Engineer: A histidine sits in a surface loop of our target, the potassium binding protein Kbp, facing a three-helix minibinder.

The target sequence is MGIFAFVKEAGEKLWDTLTGHEAQAAESLKEHVAKVGLGNPNIQVSVEGDKVIASGEVASQEEKEKILLALGNVAGVSSVEDKITVAQAAPEARFVTVKKGDTLSAIAKAEYGNANAYMKIFEANKPMLSHPDKIYPGQVLRIPE

The starting binder is GPESEEELAERFDRAKFEEFERADASGGEPYDEVVRRARARFPDLSEEEKDRLRERRAEALAQ

Predicted complex (target, then binder):
């Protein structure tokens, strides 16, 4: 469990007015997660200001990490608190924040010493990433071992 | 009528995606070679216009 930092100004735009409507924000986040293909009925989402809290159960560490990123890469979200339990223990991936001018190739070189490993990063962030070239500054990506 | 900037940006991104899929299917290629091949599919755009399309998307997603 832990709290993961995200860039509040970056990410998917789910609402026009961030609100005093935390229940609506939580519902929009759940809809977003389901729309990208990570929907899981065992996951609960709540919002406290600009913090998202995720709880429930998932089968794998990878599923958990992808759900956390899908919740956190939303404009207006500055942090995600992880209260999700995982049935199958596995090594955690690292999370990195995309900097201005980054490509997946540059990130792969920095993280693996191999710029040609960019597809490994792309696959690790599907389905949230639809295209290897569609990353943006402030986006948080998972970097598998 | 003429293609909007948004329609052009979408078509440009789709071309890049197609080239990345092709590169993956053939065992991988350097990122820059894939992007160069995709950009070559747009001979009527200057290199500056192609750079602007890429920057525009990154800026939109970062706001």

Analyst: Every structure and binding effect here is computed, and would need experiments to confirm it.

Engineer: Each round alters the template, the best binder so far. In helix 3, Arg54 grazes target Asp133 and Leu61 rests on target Tyr136. Is Arg54Tyr with Leu61Phe worth synthesizing for tighter binding?

Analyst: No, it is predicted to bind worse. No reliable pose emerges, and neither substitution can be blamed alone.

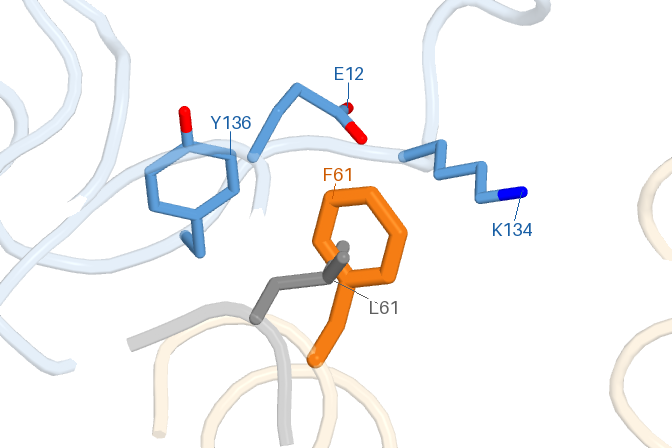
Leu61Phe is shown with the old side chain gray, the new one orange, and target Glu12, Lys134 and Tyr136 blue. These views use one predicted model apiece and draw its polar contacts as dashes; a bond that most other predictions lack is treated as absent in the text.

Engineer: Binder Glu10, in helix 1, has no steady target contact. Tag Glu10Ala as better, worse or a tie.

Analyst: Worse, by prediction, with no dependable pose. The contacts don't explain why.

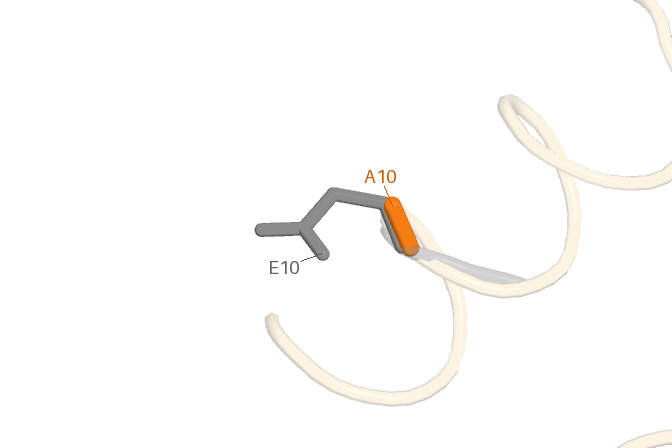
Glu10Ala is overlaid on the template's pose, with no target residue nearby.

Engineer: In helix 1, Phe17 lies against target His131 and Pro132, with a backbone hydrogen bond to that histidine. Binder Asp24 touches target Met119, near the like-charged Glu123. With Phe17Asp and Asp24Glu, which way would binding move?

Analyst: Sharply upward in the prediction, making this the template. Asp17 keeps touching target His131 and forms a salt bridge with Lys134, despite nearby Asp133. Glu24 keeps its neighbours and adds a salt bridge to target Lys126. Binder Glu21 gains a hydrogen bond to His131, while binder Asp13 loses one. Pairing acids with lysines plausibly helps, though the two substitutions cannot be credited separately.

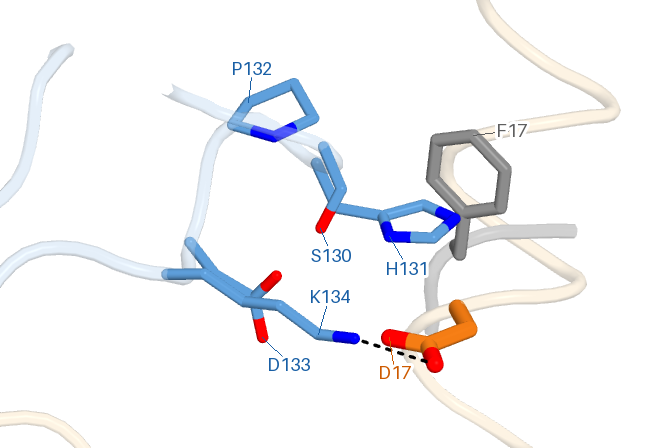
Phe17Asp appears with target His131, Pro132, Asp133 and Lys134.

Engineer: Binder Glu21 now touches and hydrogen-bonds to target His131. Is Glu21Tyr likely to make the binder stickier?

Analyst: No, it is expected to be far less sticky, and no convincing pose is found. A bulky ring probably cannot replace the carboxylate beside that histidine.

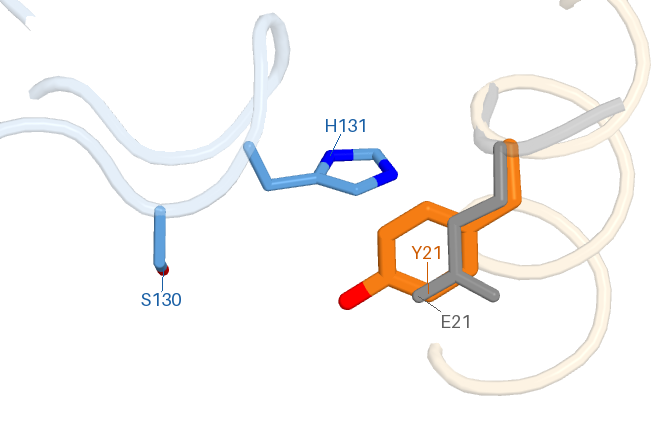
Glu21Tyr appears with target Ser130 and His131.

Engineer: Phe20, in helix 1, nestles against target Tyr118, Pro132 and Asp133. Is Phe20Ser worth making?

Analyst: No, predicted binding is much worse, with no settled pose. Serine is presumably too small and polar to cover the surface the ring buries.

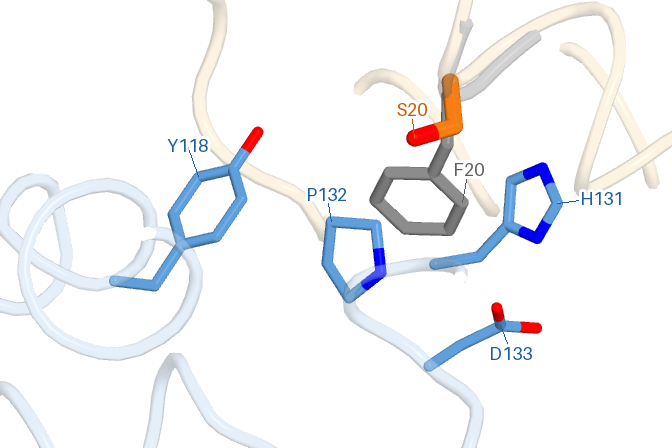
Phe20Ser is overlaid on the template's pose beside target Tyr118, His131, Pro132 and Asp133.

Engineer: Ala58, in helix 3, just brushes target Tyr136. Is Ala58Arg better, worse or a tie?

Analyst: Far worse, as modelled, even though the arginine hydrogen-bonds to the backbone of target Asp102. Accommodating a long, charged side chain may cost more than that bond returns.

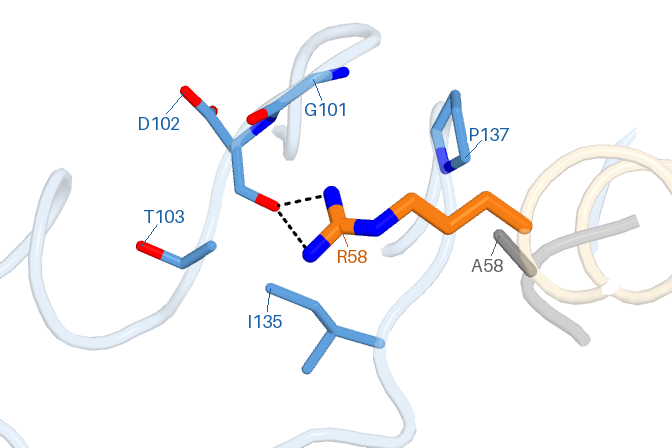
Ala58Arg appears with target Asp102, Thr103, Ile135 and Pro137.

Engineer: Binder Asp17 touches target His131 and pairs with Lys134, close to Asp133. If the template acquires Asp17Tyr, where does binding go?

Analyst: Steeply downward, the prediction says. Tyrosine touches both His131 and Lys134, and binder Arg57 gains a hydrogen bond to the Asp133 backbone. The salt bridge is gone, however, which suggests that charge matters more here than contact area.

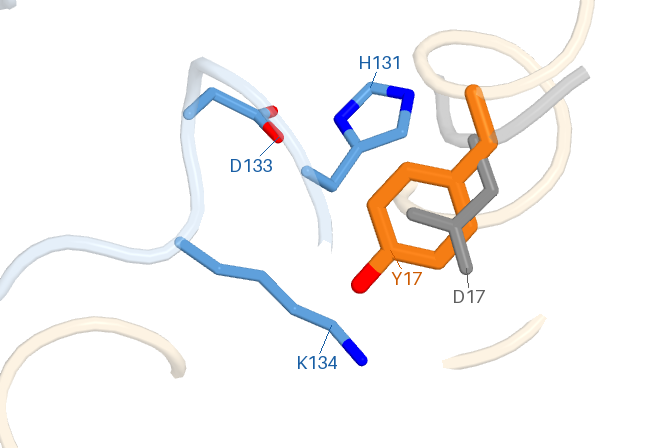
Asp17Tyr appears with target His131, Asp133 and Lys134.

Engineer: Tyr31, in helix 2, lies across target Thr103, Ser105, Tyr118 and Pro132, while Ala62, in helix 3, skims target Tyr136. Would Tyr31Ser with Ala62Val be stickier?

Analyst: No, it is computed to be much less sticky, without a trustworthy pose. Losing the ring's broad contact is a plausible cause, but the valine could contribute.

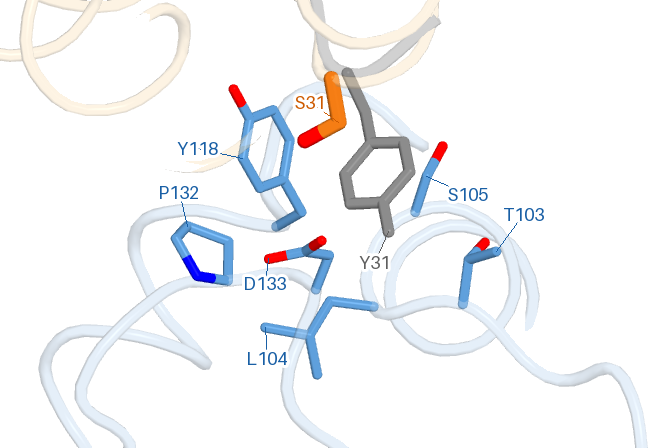
Tyr31Ser is overlaid on the template's pose beside target Thr103, Ser105, Tyr118 and Pro132.

Engineer: Binder Asp17 pairs with target Lys134, and the binder's terminal Gln63 grazes target Gly11 and Lys13. Does Asp17Thr with Gln63Lys merit synthesis?

Analyst: No, weaker binding is predicted. Thr17 touches target His131 but makes no salt bridge, binder Glu21 loses its hydrogen bond, and Lys63 scarcely reaches target Glu9 and Lys13. The missing acid may be responsible, though this round doesn't isolate it.

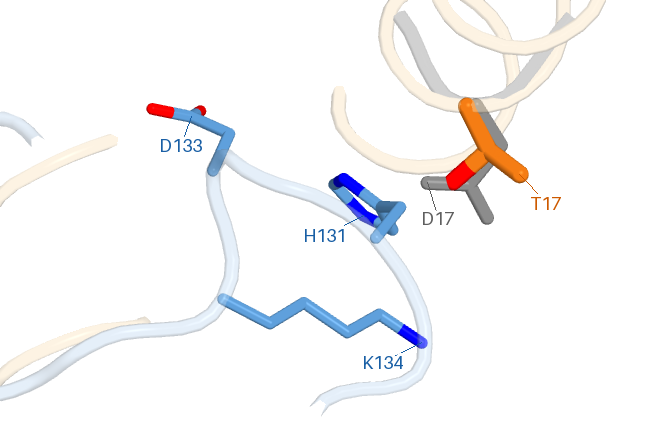
Asp17Thr appears with target His131, Asp133 and Lys134.

Engineer: Glu29, in a binder loop, makes a backbone hydrogen bond to target Tyr118, and binder Leu61 leans on target Lys134 and Tyr136. How would you tag Glu29Gln with Leu61Phe?

Analyst: Worse, by prediction. Both positions keep those contacts and binder Tyr31 gains one with target Asp133, so the contacts leave the decline unexplained.

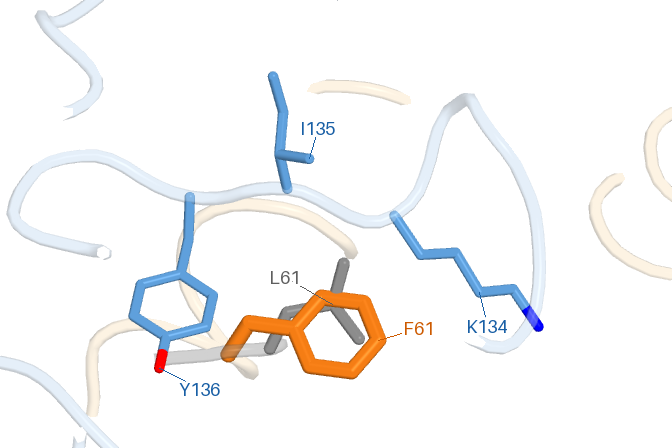
Leu61Phe appears with target Lys134, Ile135 and Tyr136.

Engineer: Glu19, in helix 1, makes no lasting target contact. Which direction would Glu19Phe move binding?

Analyst: Far downward, as computed. The phenylalanine finds no steady partner either, while binder Arg54 gains a salt bridge to target Asp133. Nothing in these contacts accounts for the drop.

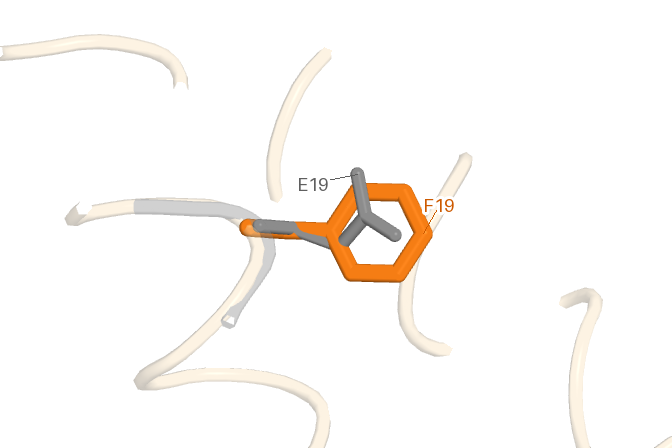
Glu19Phe is shown with no target residue close enough to draw.

Engineer: Binder Phe20 sits against target Tyr118, Pro132 and Asp133. Is Phe20Tyr likely to stick better?

Analyst: No, it is predicted to stick far less well, and its placement is uncertain. Tyrosine adds only a hydroxyl, so this spot may lack room or a partner for a polar group.

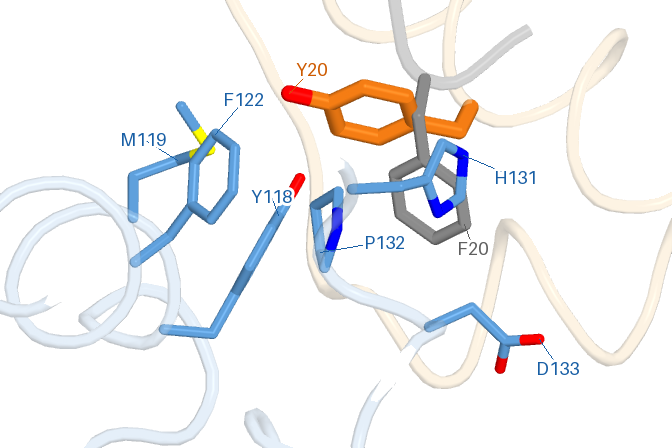
Phe20Tyr appears with target Tyr118, Met119, Phe122 and Pro132.

Engineer: Binder Ala62 lightly touches target Tyr136. Is Ala62Leu worth synthesizing?

Analyst: No, expected binding is much worse. Leucine reaches target Ala10 and Pro137, but binder Glu21 loses its hydrogen bond to target His131. Extra bulk here may shift the binder enough to disturb helix 1's contacts.

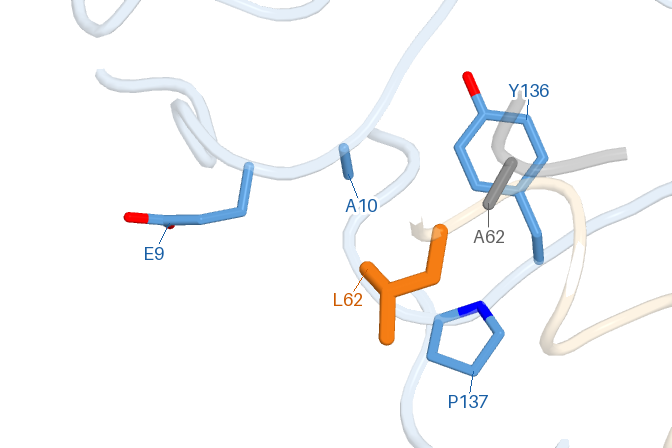
Ala62Leu appears with target Glu9, Ala10, Tyr136 and Pro137.

Engineer: Binder Asp17 still meets target His131 and Lys134. Better, worse or a tie for Asp17His?

Analyst: Much worse in the prediction. The new histidine touches His131 without bridging to Lys134, and binder Glu21 loses its hold on His131. As with tyrosine and threonine, the lost negative charge is a likely cause.

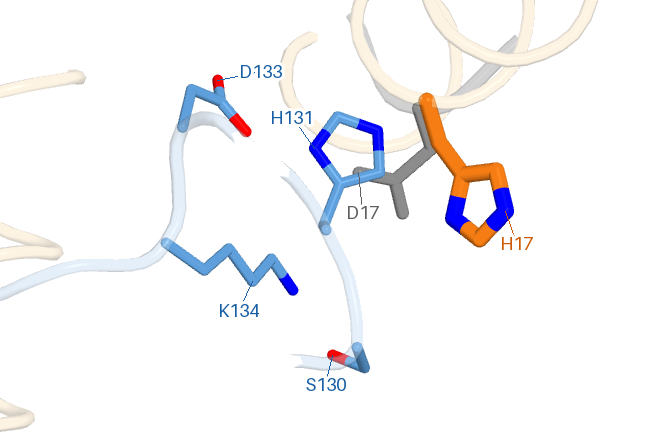
Asp17His appears with target Ser130, His131, Asp133 and Lys134.

Engineer: Binder Glu21 rests against target His131 and hydrogen-bonds to it. Suppose the template acquires Glu21Asp: which way does binding move?

Analyst: Upward, by prediction, and this becomes the template. Aspartate keeps the hydrogen bond while giving up the packing. The shorter acid may make that bond with less flexibility to lose, which also fits the poor showing of bulky tyrosine.

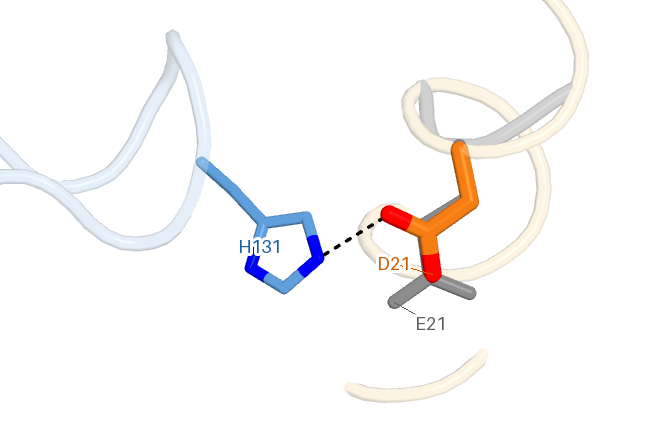
Glu21Asp appears with target His131.

Engineer: Val34, in helix 2, only grazes target Tyr118. Would Val34Tyr make the binder stickier?

Analyst: Yes, it is modelled as stickier, and it is carried forward. Tyr34 lies against Tyr118, while binder Phe20 leaves that residue for target Met119 and Phe122, and binder Lys16 settles against target Asp133. The two binder rings probably cover this hydrophobic patch more fully together.

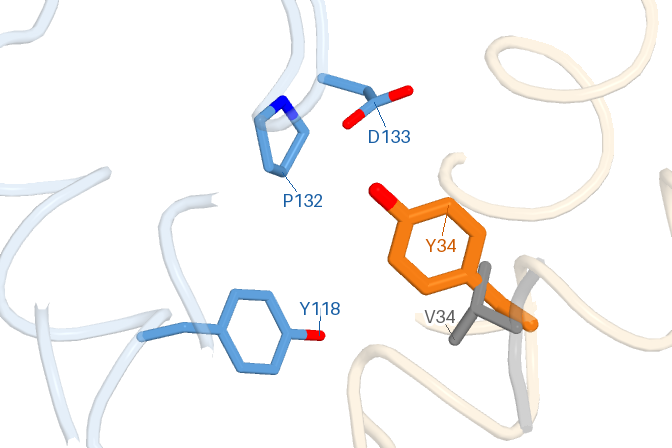
Val34Tyr appears with target Tyr118, Pro132 and Asp133.

Engineer: Binder Leu61 contacts target Lys134 and Tyr136. Is Leu61Arg worth making for tighter binding?

Analyst: Probably not; predicted binding is about the same, so the template keeps leucine. Arginine preserves both contacts, perhaps through its hydrocarbon stem, but brings a positive charge near Lys134.

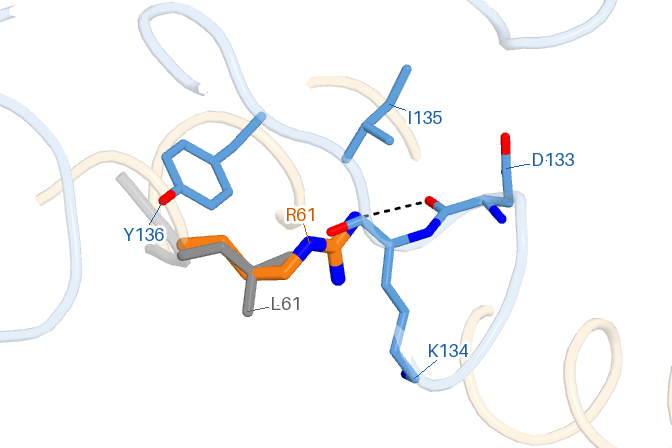
Leu61Arg appears with target Asp133, Lys134, Ile135 and Tyr136.

Engineer: Binder Phe20 now sits among target Met119, Phe122, His131 and Pro132. Which tag does Phe20Glu get?

Analyst: Far worse, as computed, with no reliable pose. Burying a charge there is probably costly, and together with the serine and tyrosine results it points to a need for a nonpolar ring.

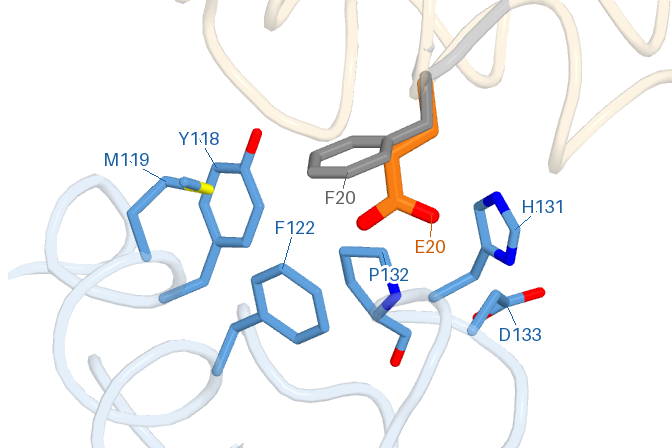
Phe20Glu is overlaid on the template's pose beside target Met119, Phe122, His131 and Pro132.

Engineer: Binder Glu29 has its backbone hydrogen bond to target Tyr118, and Arg57, in helix 3, lies near the like charge of target Lys134. Where would Glu29Asp with Arg57Lys take binding?

Analyst: A long way down, in the prediction, and no clear pose emerges. Both charges are preserved, so side-chain length or shape may matter, but at which position is unresolved.

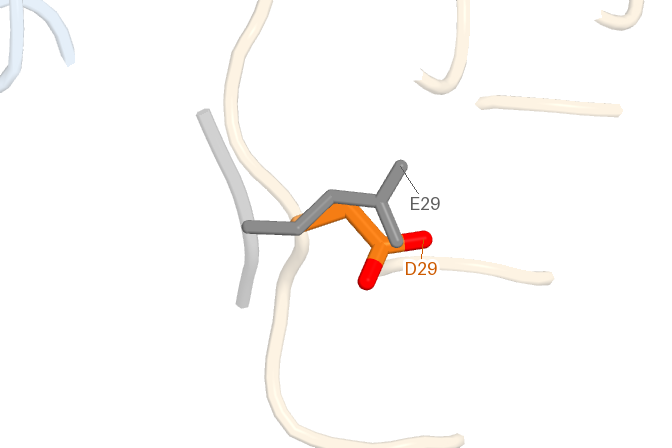
Glu29Asp is shown with no target residue within drawing range.

Engineer: Which design comes out best overall?

Analyst: The one carrying Phe17Asp, Glu21Asp, Asp24Glu and Val34Tyr. It is predicted to bind far better than the start, with a confidently modelled interface.

Its sequence is GPESEEELAERFDRAKDEEFDRAEASGGEPYDEYVRRARARFPDLSEEEKDRLRERRAEALAQ

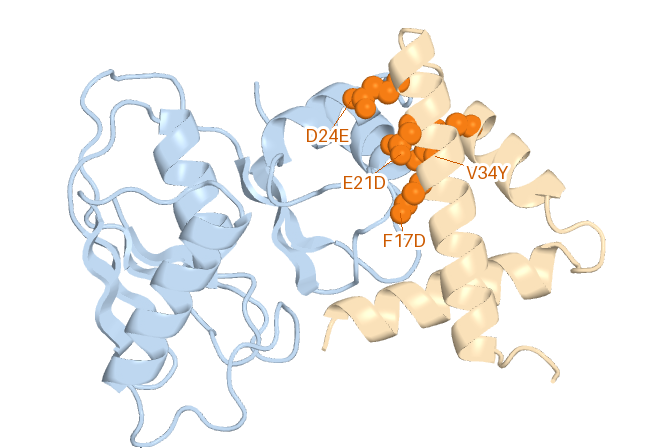
The final complex shows the target in pale blue and the binder in pale orange, with substituted side chains as orange spheres.

Engineer: What does this target want from a binder?

Analyst: The predictions favor aromatic packing bordered by short acids. Binder Phe20 covers target Met119, Phe122, His131 and Pro132, while binder Tyr31 and Tyr34 meet target Tyr118. Binder Asp17 pairs with target Lys134, and binder Asp21 hydrogen-bonds to target His131. The value of binder Glu24 is less certain, since its salt bridge is absent from the final model. Around these, binder Lys16 and Arg54 pair with target Asp133, and binder Asp13 and Glu55 with target Lys134 and Lys100, respectively.

Near target Tyr136, the predictions favor alanine at binder positions 58 and 62, with leucine or arginine at 61. In the binder, they argue against polar groups at 20, losing the acid at 17, and bulk at 21, 58 or 62. They also favor keeping Glu10 and Glu19, even though neither steadily touches the target.